The surface our binder covers is mostly one helix of the target, where an exposed phenylalanine and several leucines form a greasy patch bordered by lysines and glutamates. The target is a polymerase beta nucleotidyltransferase domain-containing protein from Sulfurovum, and the binder is a helical miniprotein of 79 residues.

Here is the target: MKQTIQHIVRILESAKKQYEEEGIRIIGIFGSYARGTEDRYSDIDIAYIVDHTVFDQKFKGGFAKLLRLEEIKSELQQYLHRKVDLVPFNGGNDRLVQRMKQEMVYV

And here is the starting binder: MEELLLEFLEDLEENEEEVEEMIRKAMTRPRGKRLFKKIIKEVKELAREAKEEDDPRADFYARALEILERILKEVEEQQ

The two are predicted to dock like this:
């Protein structure tokens, strides 16, 4: 595993407990960073799952939930010094989900 | 993200006044304003695609977009 991906994993591991307490479970990294094919313009693709039992209690309505996800994305971009793309792991695109599973670097 | 976006748009349809108040409050901060502009961009794409594909939700997306663009225009005119 490349030094770059190991560094990203360590940062995500240290951050994930806070997000899980709010109902956002960071699953791992996929895409070009997971494959080792990233360039200087590549976003870090991070997969997450929503625990609706917790998340829906903390954030009322769709706008509040979207705002919290945008805040999490911004925080991760600050920690990682790279653009981040947050992608739901259970979003219903079976082809995307299968590709994510094949290349996922789990956190 | 699409699931939460649809939840937001359904909230807007069902309770426009309360959702508008939440949007305006969030837009007093830069992150809220950035998110709202991102949402408008995403809804524009959904509306365009739905119209091109004769999706039965095309009118739903178009009405949502009109409301969202009105809110953005009003907020920017107020500063």
């Amino acid at each position: 595993m490349k030094q770059t991906i190991q560094h990203i994993v360590r940062i995500l591991e240290s951050a994930k407990k806070q997000y899980e307490e709010e109902g956002i479970r960071i699953i791992g990294i996929f895409g070009s960073y997971a494959r080792g094919t990233e360039d200087r313009y590549s976003d870090i693709d991070i997969a997450y799952i929503v625990d609706h039992t917790v998340f829906d209690q903390k954030f009322k309505g769709g706008f509040a939930k979207l705002l919290r996800l945008e805040e999490i994305k911004s925080e991760l971009q600050q920690y990682l010094h790279r653009k981040v793309d947050l992608v739901p792991f259970n979003g219903g695109n079976d082809r995307l989900v299968q590709r994510m599973k094949q290349e996922m670097v789990y956190v | 993200m699409e699931e939460l976006l649809l939840e937001f748009l359904e909230d807007l349809e069902e309770n426009e006044e309360e959702v508008e108040e939440m949007i305006r409050k969030a837009m007093t901060r830069p992150r809220g304003k950035r998110l709202f502009k991102k949402i408008i961009k995403e809804v524009k794409e959904l509306a365009r695609e739905a119209k091109e594909e004769d999706d039965p939700r095309a009118d739903f997306y178009a009405r949502a977009l009109e409301i969202l663009e009105r809110i953005l225009k009003e907020v920017e005119e107020q500063q």

Every structure and outcome we discuss is a computed prediction, untested by experiment.

At the start, the binder's first helix lays Leu4, Glu7, Phe8 and Asp11 along the target between Gly62 and Leu69. Its second helix touches target Phe63 with Ile23 and Ala26. Its third brings Leu35 and Ile39 to the greasy patch, and Arg31, Arg34 and Lys38 to target Glu70 and Glu71. Each candidate is built on the best design so far, the incumbent, and compared with it.

Incorporating L4V/I23E/A26R is predicted to reduce affinity sharply, and the binder can no longer be placed reliably. Binder Leu4 ordinarily rests on target Lys65, Leu66 and Leu69, while Ile23 and Ala26 meet target Phe63. Shortening the leucine and putting charges beside that ring probably spoils hydrophobic packing, though we cannot divide the blame.

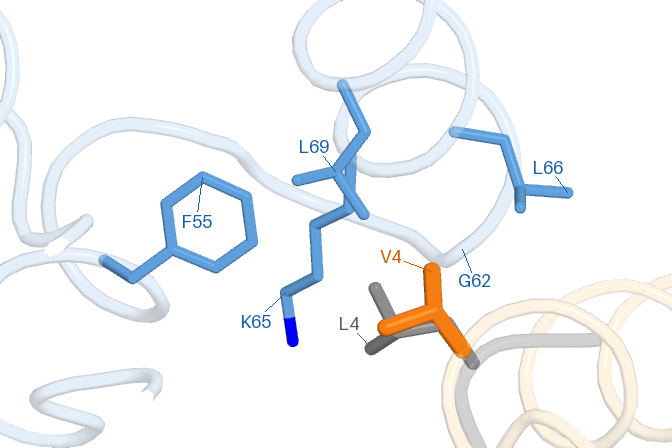
L4V near target Phe55, Lys65, Leu66 and Leu69, with the old side chain gray, the new one orange and target residues blue. Only one of the repeated predictions is pictured each time, with dashes for its possible hydrogen bonds; the text goes by what most predictions agree on, which may be fewer bonds.

With F8M/I23A on the binder, predicted affinity falls relative to the incumbent. Met8 keeps the phenylalanine's contacts with target Gly62 and Phe63 but loses Leu66, and Ala23 hardly reaches Phe63. Binder Met22 and Phe36 pick up target Ala64 and Phe63 respectively, apparently too little to make up for the thinner packing.

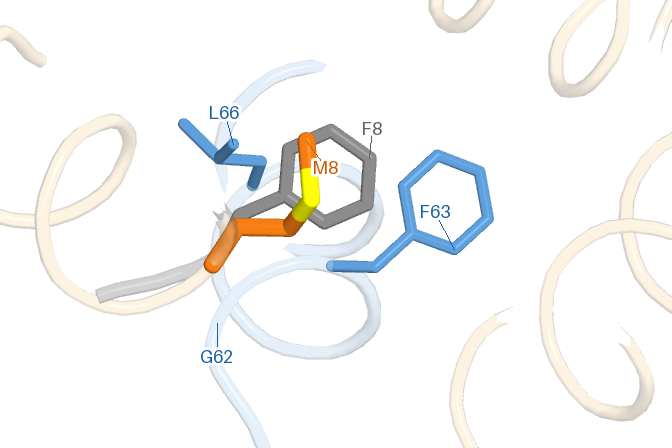
F8M beside target Gly62, Phe63 and Leu66.

Judged against the incumbent, E7I/R31M/L35I confers essentially no change in modelled binding. Ile7 gives up the salt bridge to target Lys65. Met31 lies against target Glu70 as well as Glu71, Ile35 keeps the leucine's partners, and binder Leu4 gains target Phe55. Losses and gains may cancel, or each may be small. The candidate is not kept.

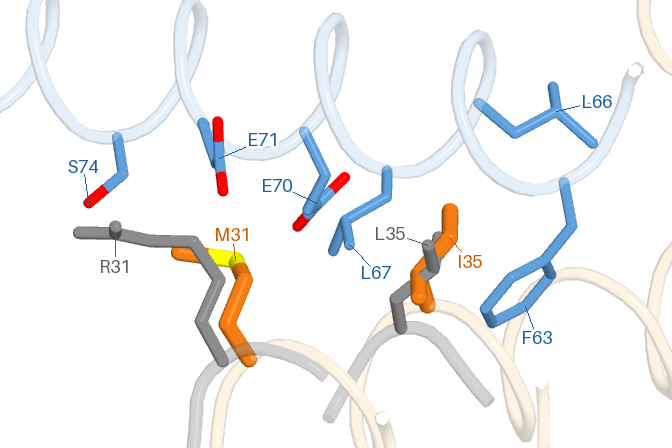
L35I and R31M along target Phe63, Leu66, Leu67, Glu70 and Glu71.

Incorporating K73R is expected to leave affinity about where it is. This is the binder's own Lys73, on its fourth helix, and neither lysine nor arginine makes lasting contact with the target from there. The charge is conserved too, and we stay with the starting design.

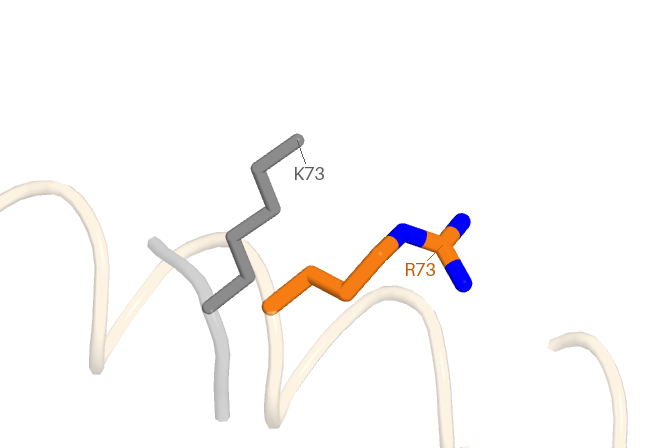
K73R on the binder, with no target residue near enough to draw.

Put F8L on the binder, and predicted affinity rises. Leu8 touches the same target residues as the phenylalanine: Gly62, Phe63 and Leu66. The contacts alone therefore don't explain the gain. Perhaps a smaller, branched hydrophobe sits more comfortably against the backbone that a glycine leaves exposed. We carry F8L forward.

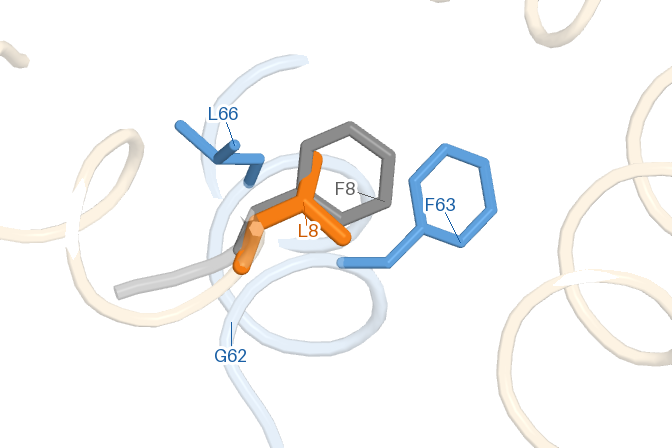
F8L against target Gly62, Phe63 and Leu66.

Against this new incumbent, I39N makes no appreciable difference to predicted binding. Binder Ile39 leans on target Phe63 and Leu66. Asparagine leaves Phe63, but touches Leu66 and Glu70, hydrogen bonding to Glu70 and to the Leu66 backbone. Nearby, binder Arg31 trades target Glu70 and Ser74 for a salt bridge to Glu71. Polar contacts seem to pay for lost packing, and Ile39 stays.

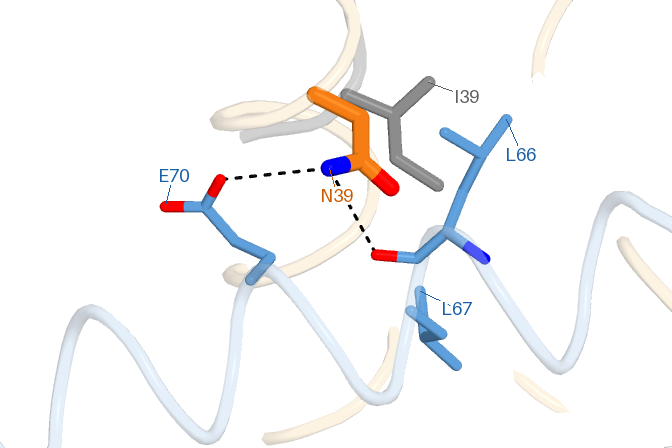
I39N near target Leu66, Leu67 and Glu70, with the old binder laid onto the new pose.

Introducing I23F is predicted to reduce affinity. Both side chains sit against target Phe63, so the larger ring finds no new partner. Elsewhere, binder Lys38 gains a salt bridge to target Glu70, while Arg31 lets go of target Glu70 and Ser74. Pairing two aromatic rings sounds attractive, but this spot may suit the shape of isoleucine better.

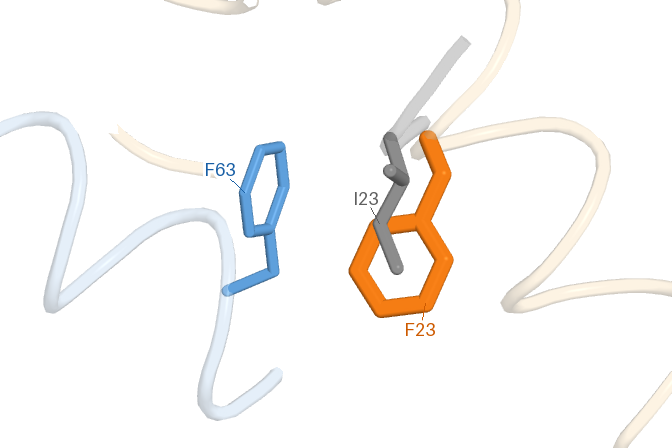
I23F next to target Phe63.

The candidate M1E/E7R/I23T has far lower computed affinity than the incumbent, and no trustworthy bound arrangement emerges. In the incumbent, Met1 covers target Leu66, Glu7 pairs with target Lys65, and Ile23 meets target Phe63. Two hydrophobic side chains become more polar, and an attraction becomes a possible repulsion. Any of these could contribute.

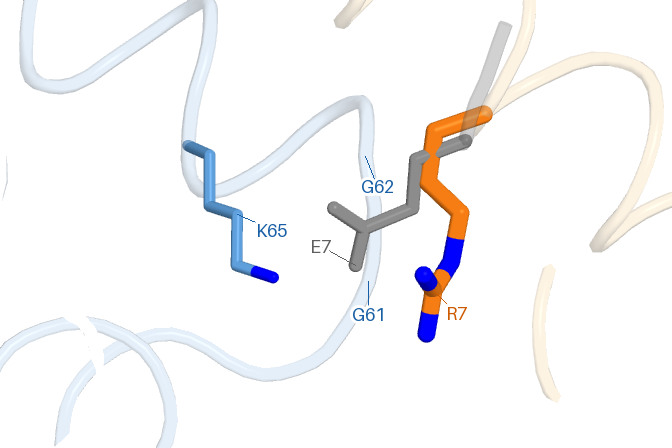
E7R near target Gly61, Gly62 and Lys65.

Judged against the incumbent, E7D/I23L/L35F confers greatly diminished binding in the prediction, again without a dependable pose. These substitutions look conservative, yet aspartate has less reach toward target Lys65, leucine branches differently beside target Phe63, and phenylalanine adds bulk where binder Leu35 fits among target Phe63, Leu66, Leu67 and Glu70. Shape may matter as much as chemical class.

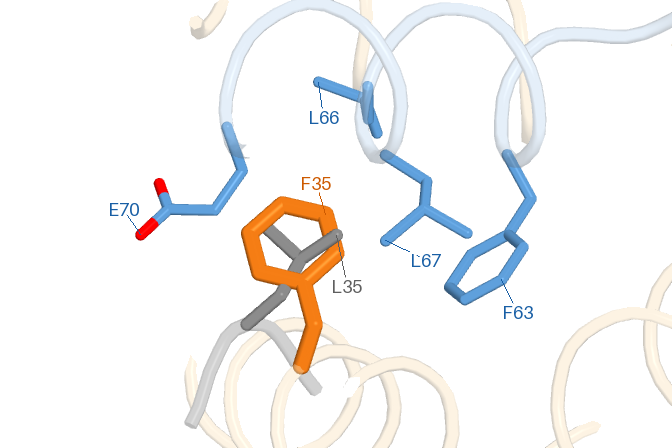
L35F among target Phe63, Leu66, Leu67 and Glu70.

Incorporating D11N is expected to lower affinity. Asn11 still hydrogen bonds to the backbone of target Gly62, although binder Leu8 slips off target Leu66. Why might the charge matter? Gly62 lies at the beginning of a helix, where free backbone NH groups generally welcome a carboxylate, so a neutral amide plausibly makes a weaker version of the same bond.

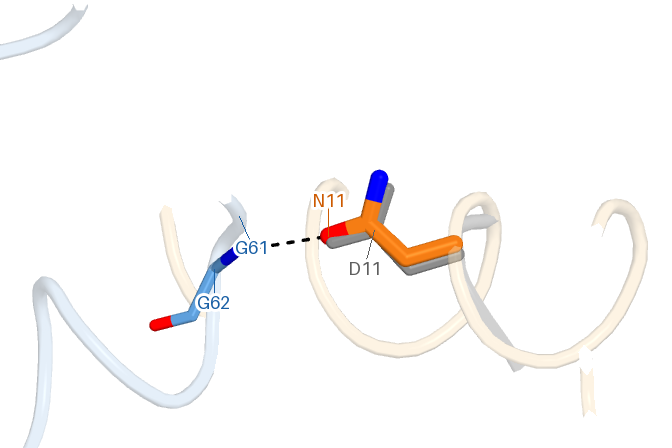
D11N beside target Gly61 and Gly62.

With L8F/L35E/I39V on the binder, modelled affinity decreases. Phe8 keeps the same partners but reverses our earlier gain. Glu35 abandons target Phe63, Leu66 and Leu67 and, despite a hydrogen bond to Ser74, puts a negative charge beside Glu70. Val39 leaves target Phe63 and Leu66 for Glu70. The reversal and the uncovered hydrophobic patch could both be costly.

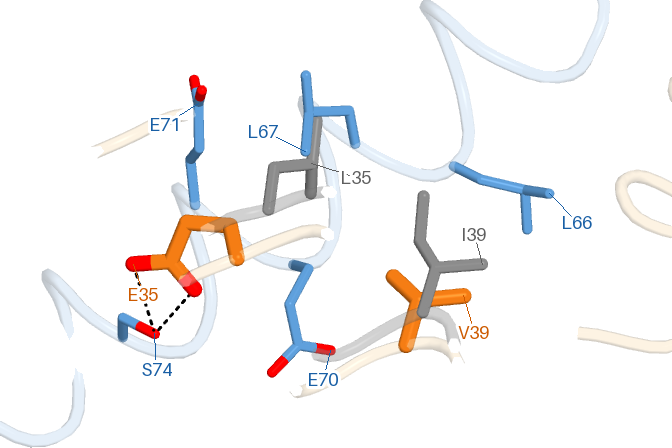
L35E and I39V near target Leu66, Leu67, Glu70, Glu71 and Ser74, with the old binder laid onto the new pose.

Compared with the incumbent, L4F/M22F confers improved predicted binding. Where binder Leu4 touches just target Lys65 and Leu66, Phe4 also reaches Val50, His52, Phe55 and Leu69. On the second helix, Met22 only grazes the target, whereas Phe22 settles on Phe63 and Ala64. Binder Lys38 gains a salt bridge to target Glu70, and Leu8 loses target Leu66. Both rings plausibly bury more hydrophobic surface, but they arrive together, so neither gets sole credit. Both join Leu8 in the incumbent.

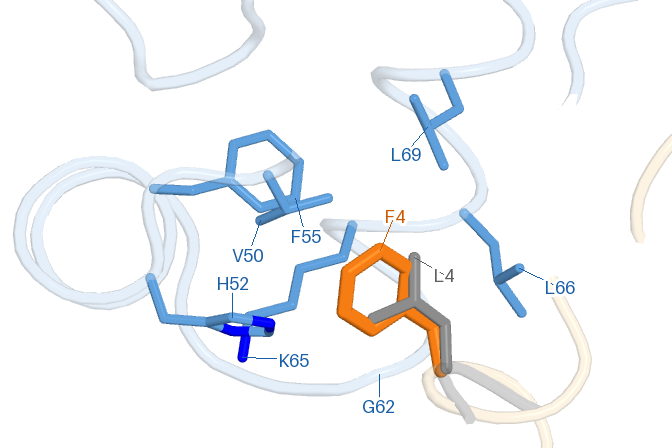
L4F among target Val50, His52, Phe55, Lys65, Leu66 and Leu69.

Adding E3K/A26G is predicted to reduce affinity. Lys3 hydrogen bonds to target His52, as the glutamate does. Gly26, lacking alanine's methyl group, only brushes target Phe63, and binder Phe22 comes away from Phe63 and Ala64. New contacts from binder Arg29 and Phe36 apparently don't compensate. Glycine may loosen the second helix, though the charge reversal cannot be ruled out.

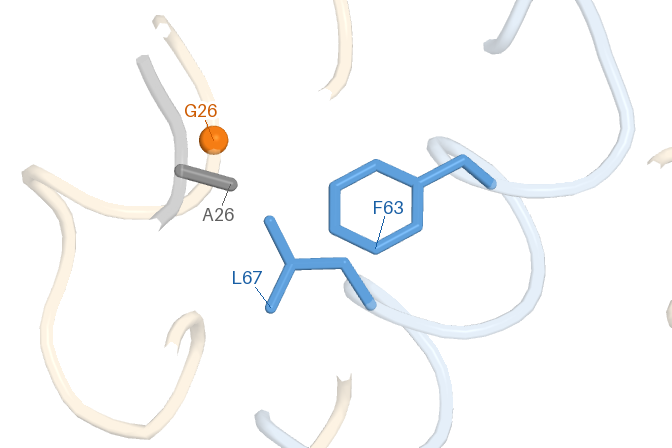
A26G near target Phe63 and Leu67.

Put E7K/I39A on the binder, and computed affinity drops below the incumbent's. Lys7 retains target Gly62 but loses Gly61 and the salt bridge to Lys65. Ala39 no longer reaches target Phe63 or Leu66, and binder Met1 and Lys38 lose their holds on target Leu66 and Glu70. Both positions have tolerated other substitutions, so the trouble may be specifically a reversed charge, or a side chain too short to offer anything.

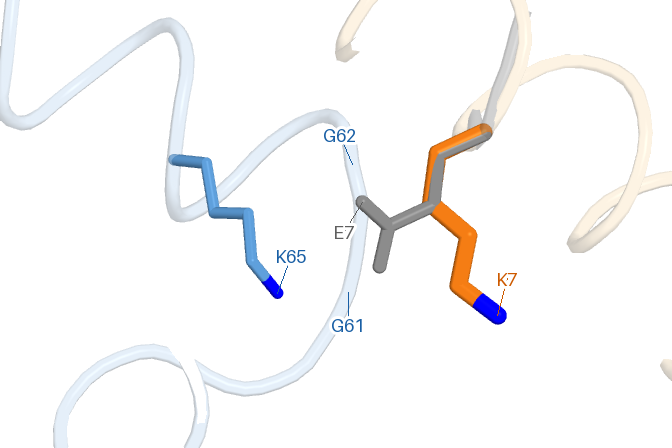
E7K beside target Gly61, Gly62 and Lys65.

Judged against the incumbent, E3T/F4N confers diminished binding in the prediction. Thr3 drops the hydrogen bond to target His52. Asn4 keeps target Lys65 and Leu66 but loses Val50, His52, Phe55 and Leu69. That fits the idea that this largely hydrophobic spot prefers a big nonpolar side chain, although the neighboring substitution may share the cost.

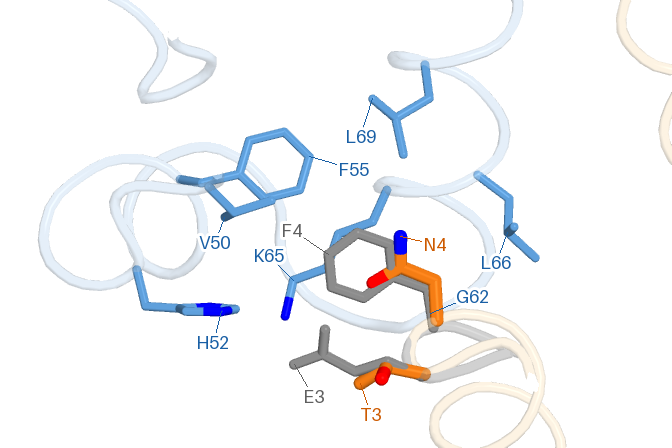
F4N and E3T near target Val50, His52, Phe55, Lys65, Leu66 and Leu69.

Incorporating I23F, this time with Phe4 and Phe22 present, is expected to reduce affinity severely. Phe23 contacts target Phe63 just as isoleucine does, so the contacts don't account for the loss. Crowding beside binder Phe22 is one guess. We have now seen this substitution disfavored on its own in two backgrounds.

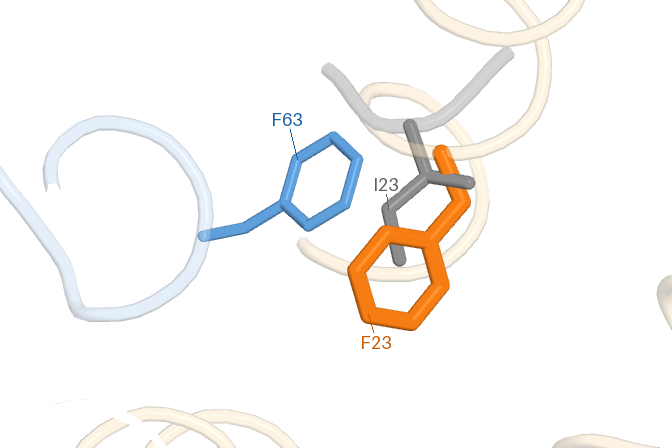
I23F beside target Phe63.

For the candidate L5Q/L8G, predicted affinity falls far below the incumbent's. Binder Leu5 only skims target Leu66, and Gln5 has no stable partner. Gly8 has almost nothing to offer target Gly62 and Phe63. The binder shifts, losing Glu3's hydrogen bond to target His52, Glu7's packing against Lys65 and Ala26's against Phe63. Glycine probably leaves a gap and weakens the helix, although it is not tested alone.

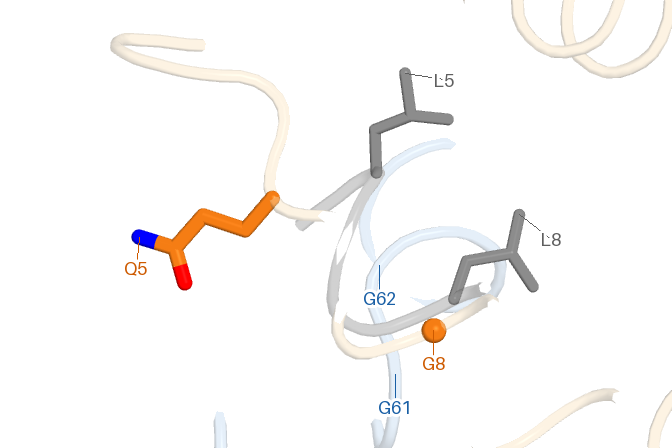
L8G and L5Q with target Gly61 and Gly62, the old binder laid onto the new pose.

Set against the incumbent, E7I/I39F confers much poorer modelled binding, with no convincing placement on the target. Isoleucine cannot replace Glu7's salt bridge to target Lys65, and phenylalanine enlarges the side chain facing target Phe63 and Leu66. Since E7I appears in an earlier neutral candidate, crowding at binder position 39 is a reasonable suspicion, but the background differs too.

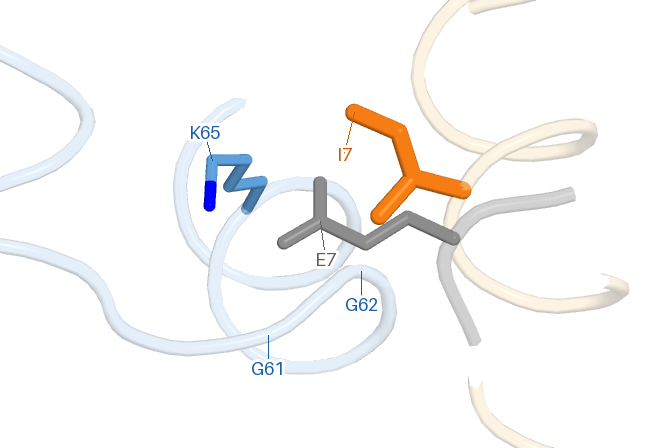
E7I near target Gly61, Gly62 and Lys65.

Incorporating G32L/K38A/Q78A is predicted to boost affinity. Binder Lys38 has a mixed situation, pairing with target Glu70 while sitting close to the like charge of target Lys73. Ala38 gives up both and simply rests against Glu70. Leu32 only grazes target Leu67, and position 78 remains out of contact. Elsewhere, binder Leu8 regains target Leu66, Met27 reaches Phe63 and Arg31 pairs with Glu71, while Phe4 loses His52 and Phe22 loses Ala64. Relief of repulsion could help, as could replacing a glycine within a helix, but we cannot separate the effects. All three substitutions are kept.

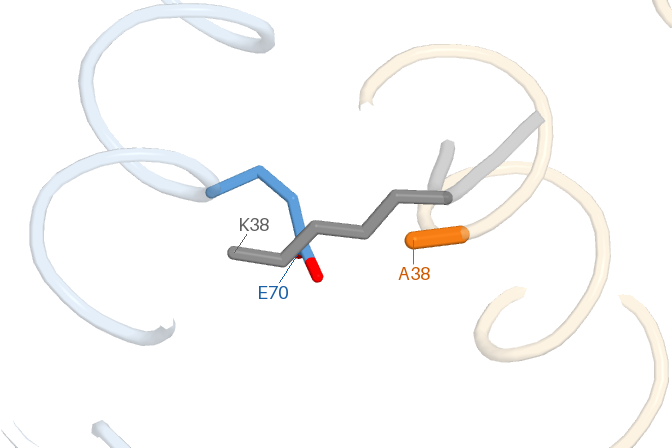
K38A beside target Glu70, with the old binder laid onto the new pose.

That makes L4F/F8L/M22F/G32L/K38A/Q78A our best design overall. It is predicted to bind far better than the start, and its interface is modelled with confidence.

Here is its sequence: MEEFLLELLEDLEENEEEVEEFIRKAMTRPRLKRLFKAIIKEVKELAREAKEEDDPRADFYARALEILERILKEVEEAQ

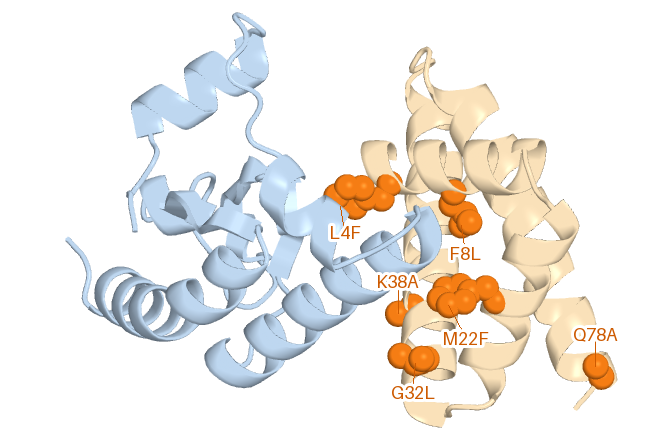
The whole final complex, with the target pale blue, the binder pale orange and side chains that differ from the start as orange spheres.

So what does this target want? The predictions favor a closely fitted hydrophobic cover over its Phe63 and Leu66. On the binder's first helix, that means an aromatic ring at position 4, reaching toward target Val50, Phe55 and Leu69, and leucine at position 8. Aspartate is preferred to asparagine at position 11, against the target's Gly62 backbone. Binder Glu7 suits target Lys65, although one candidate loses that pairing without evident cost.

Around target Phe63, the favored binder has Phe22, Ile23 and Ala26, and every candidate that replaces Ile23 fares worse. On the third helix, the predictions favor medium aliphatic side chains at positions 35 and 39, with asparagine tolerated at 39, and, as part of one combined change, leucine at 32 and alanine at 38, where the target presents both charges.

What they disfavor most clearly is phenylalanine at binder position 23. Less certainly, because the substitutions come in groups, they also argue against rings at 35 and 39, glycine at 8 and 26, a small side chain at 4, and charges that face their own kind at target Lys65 or Glu70.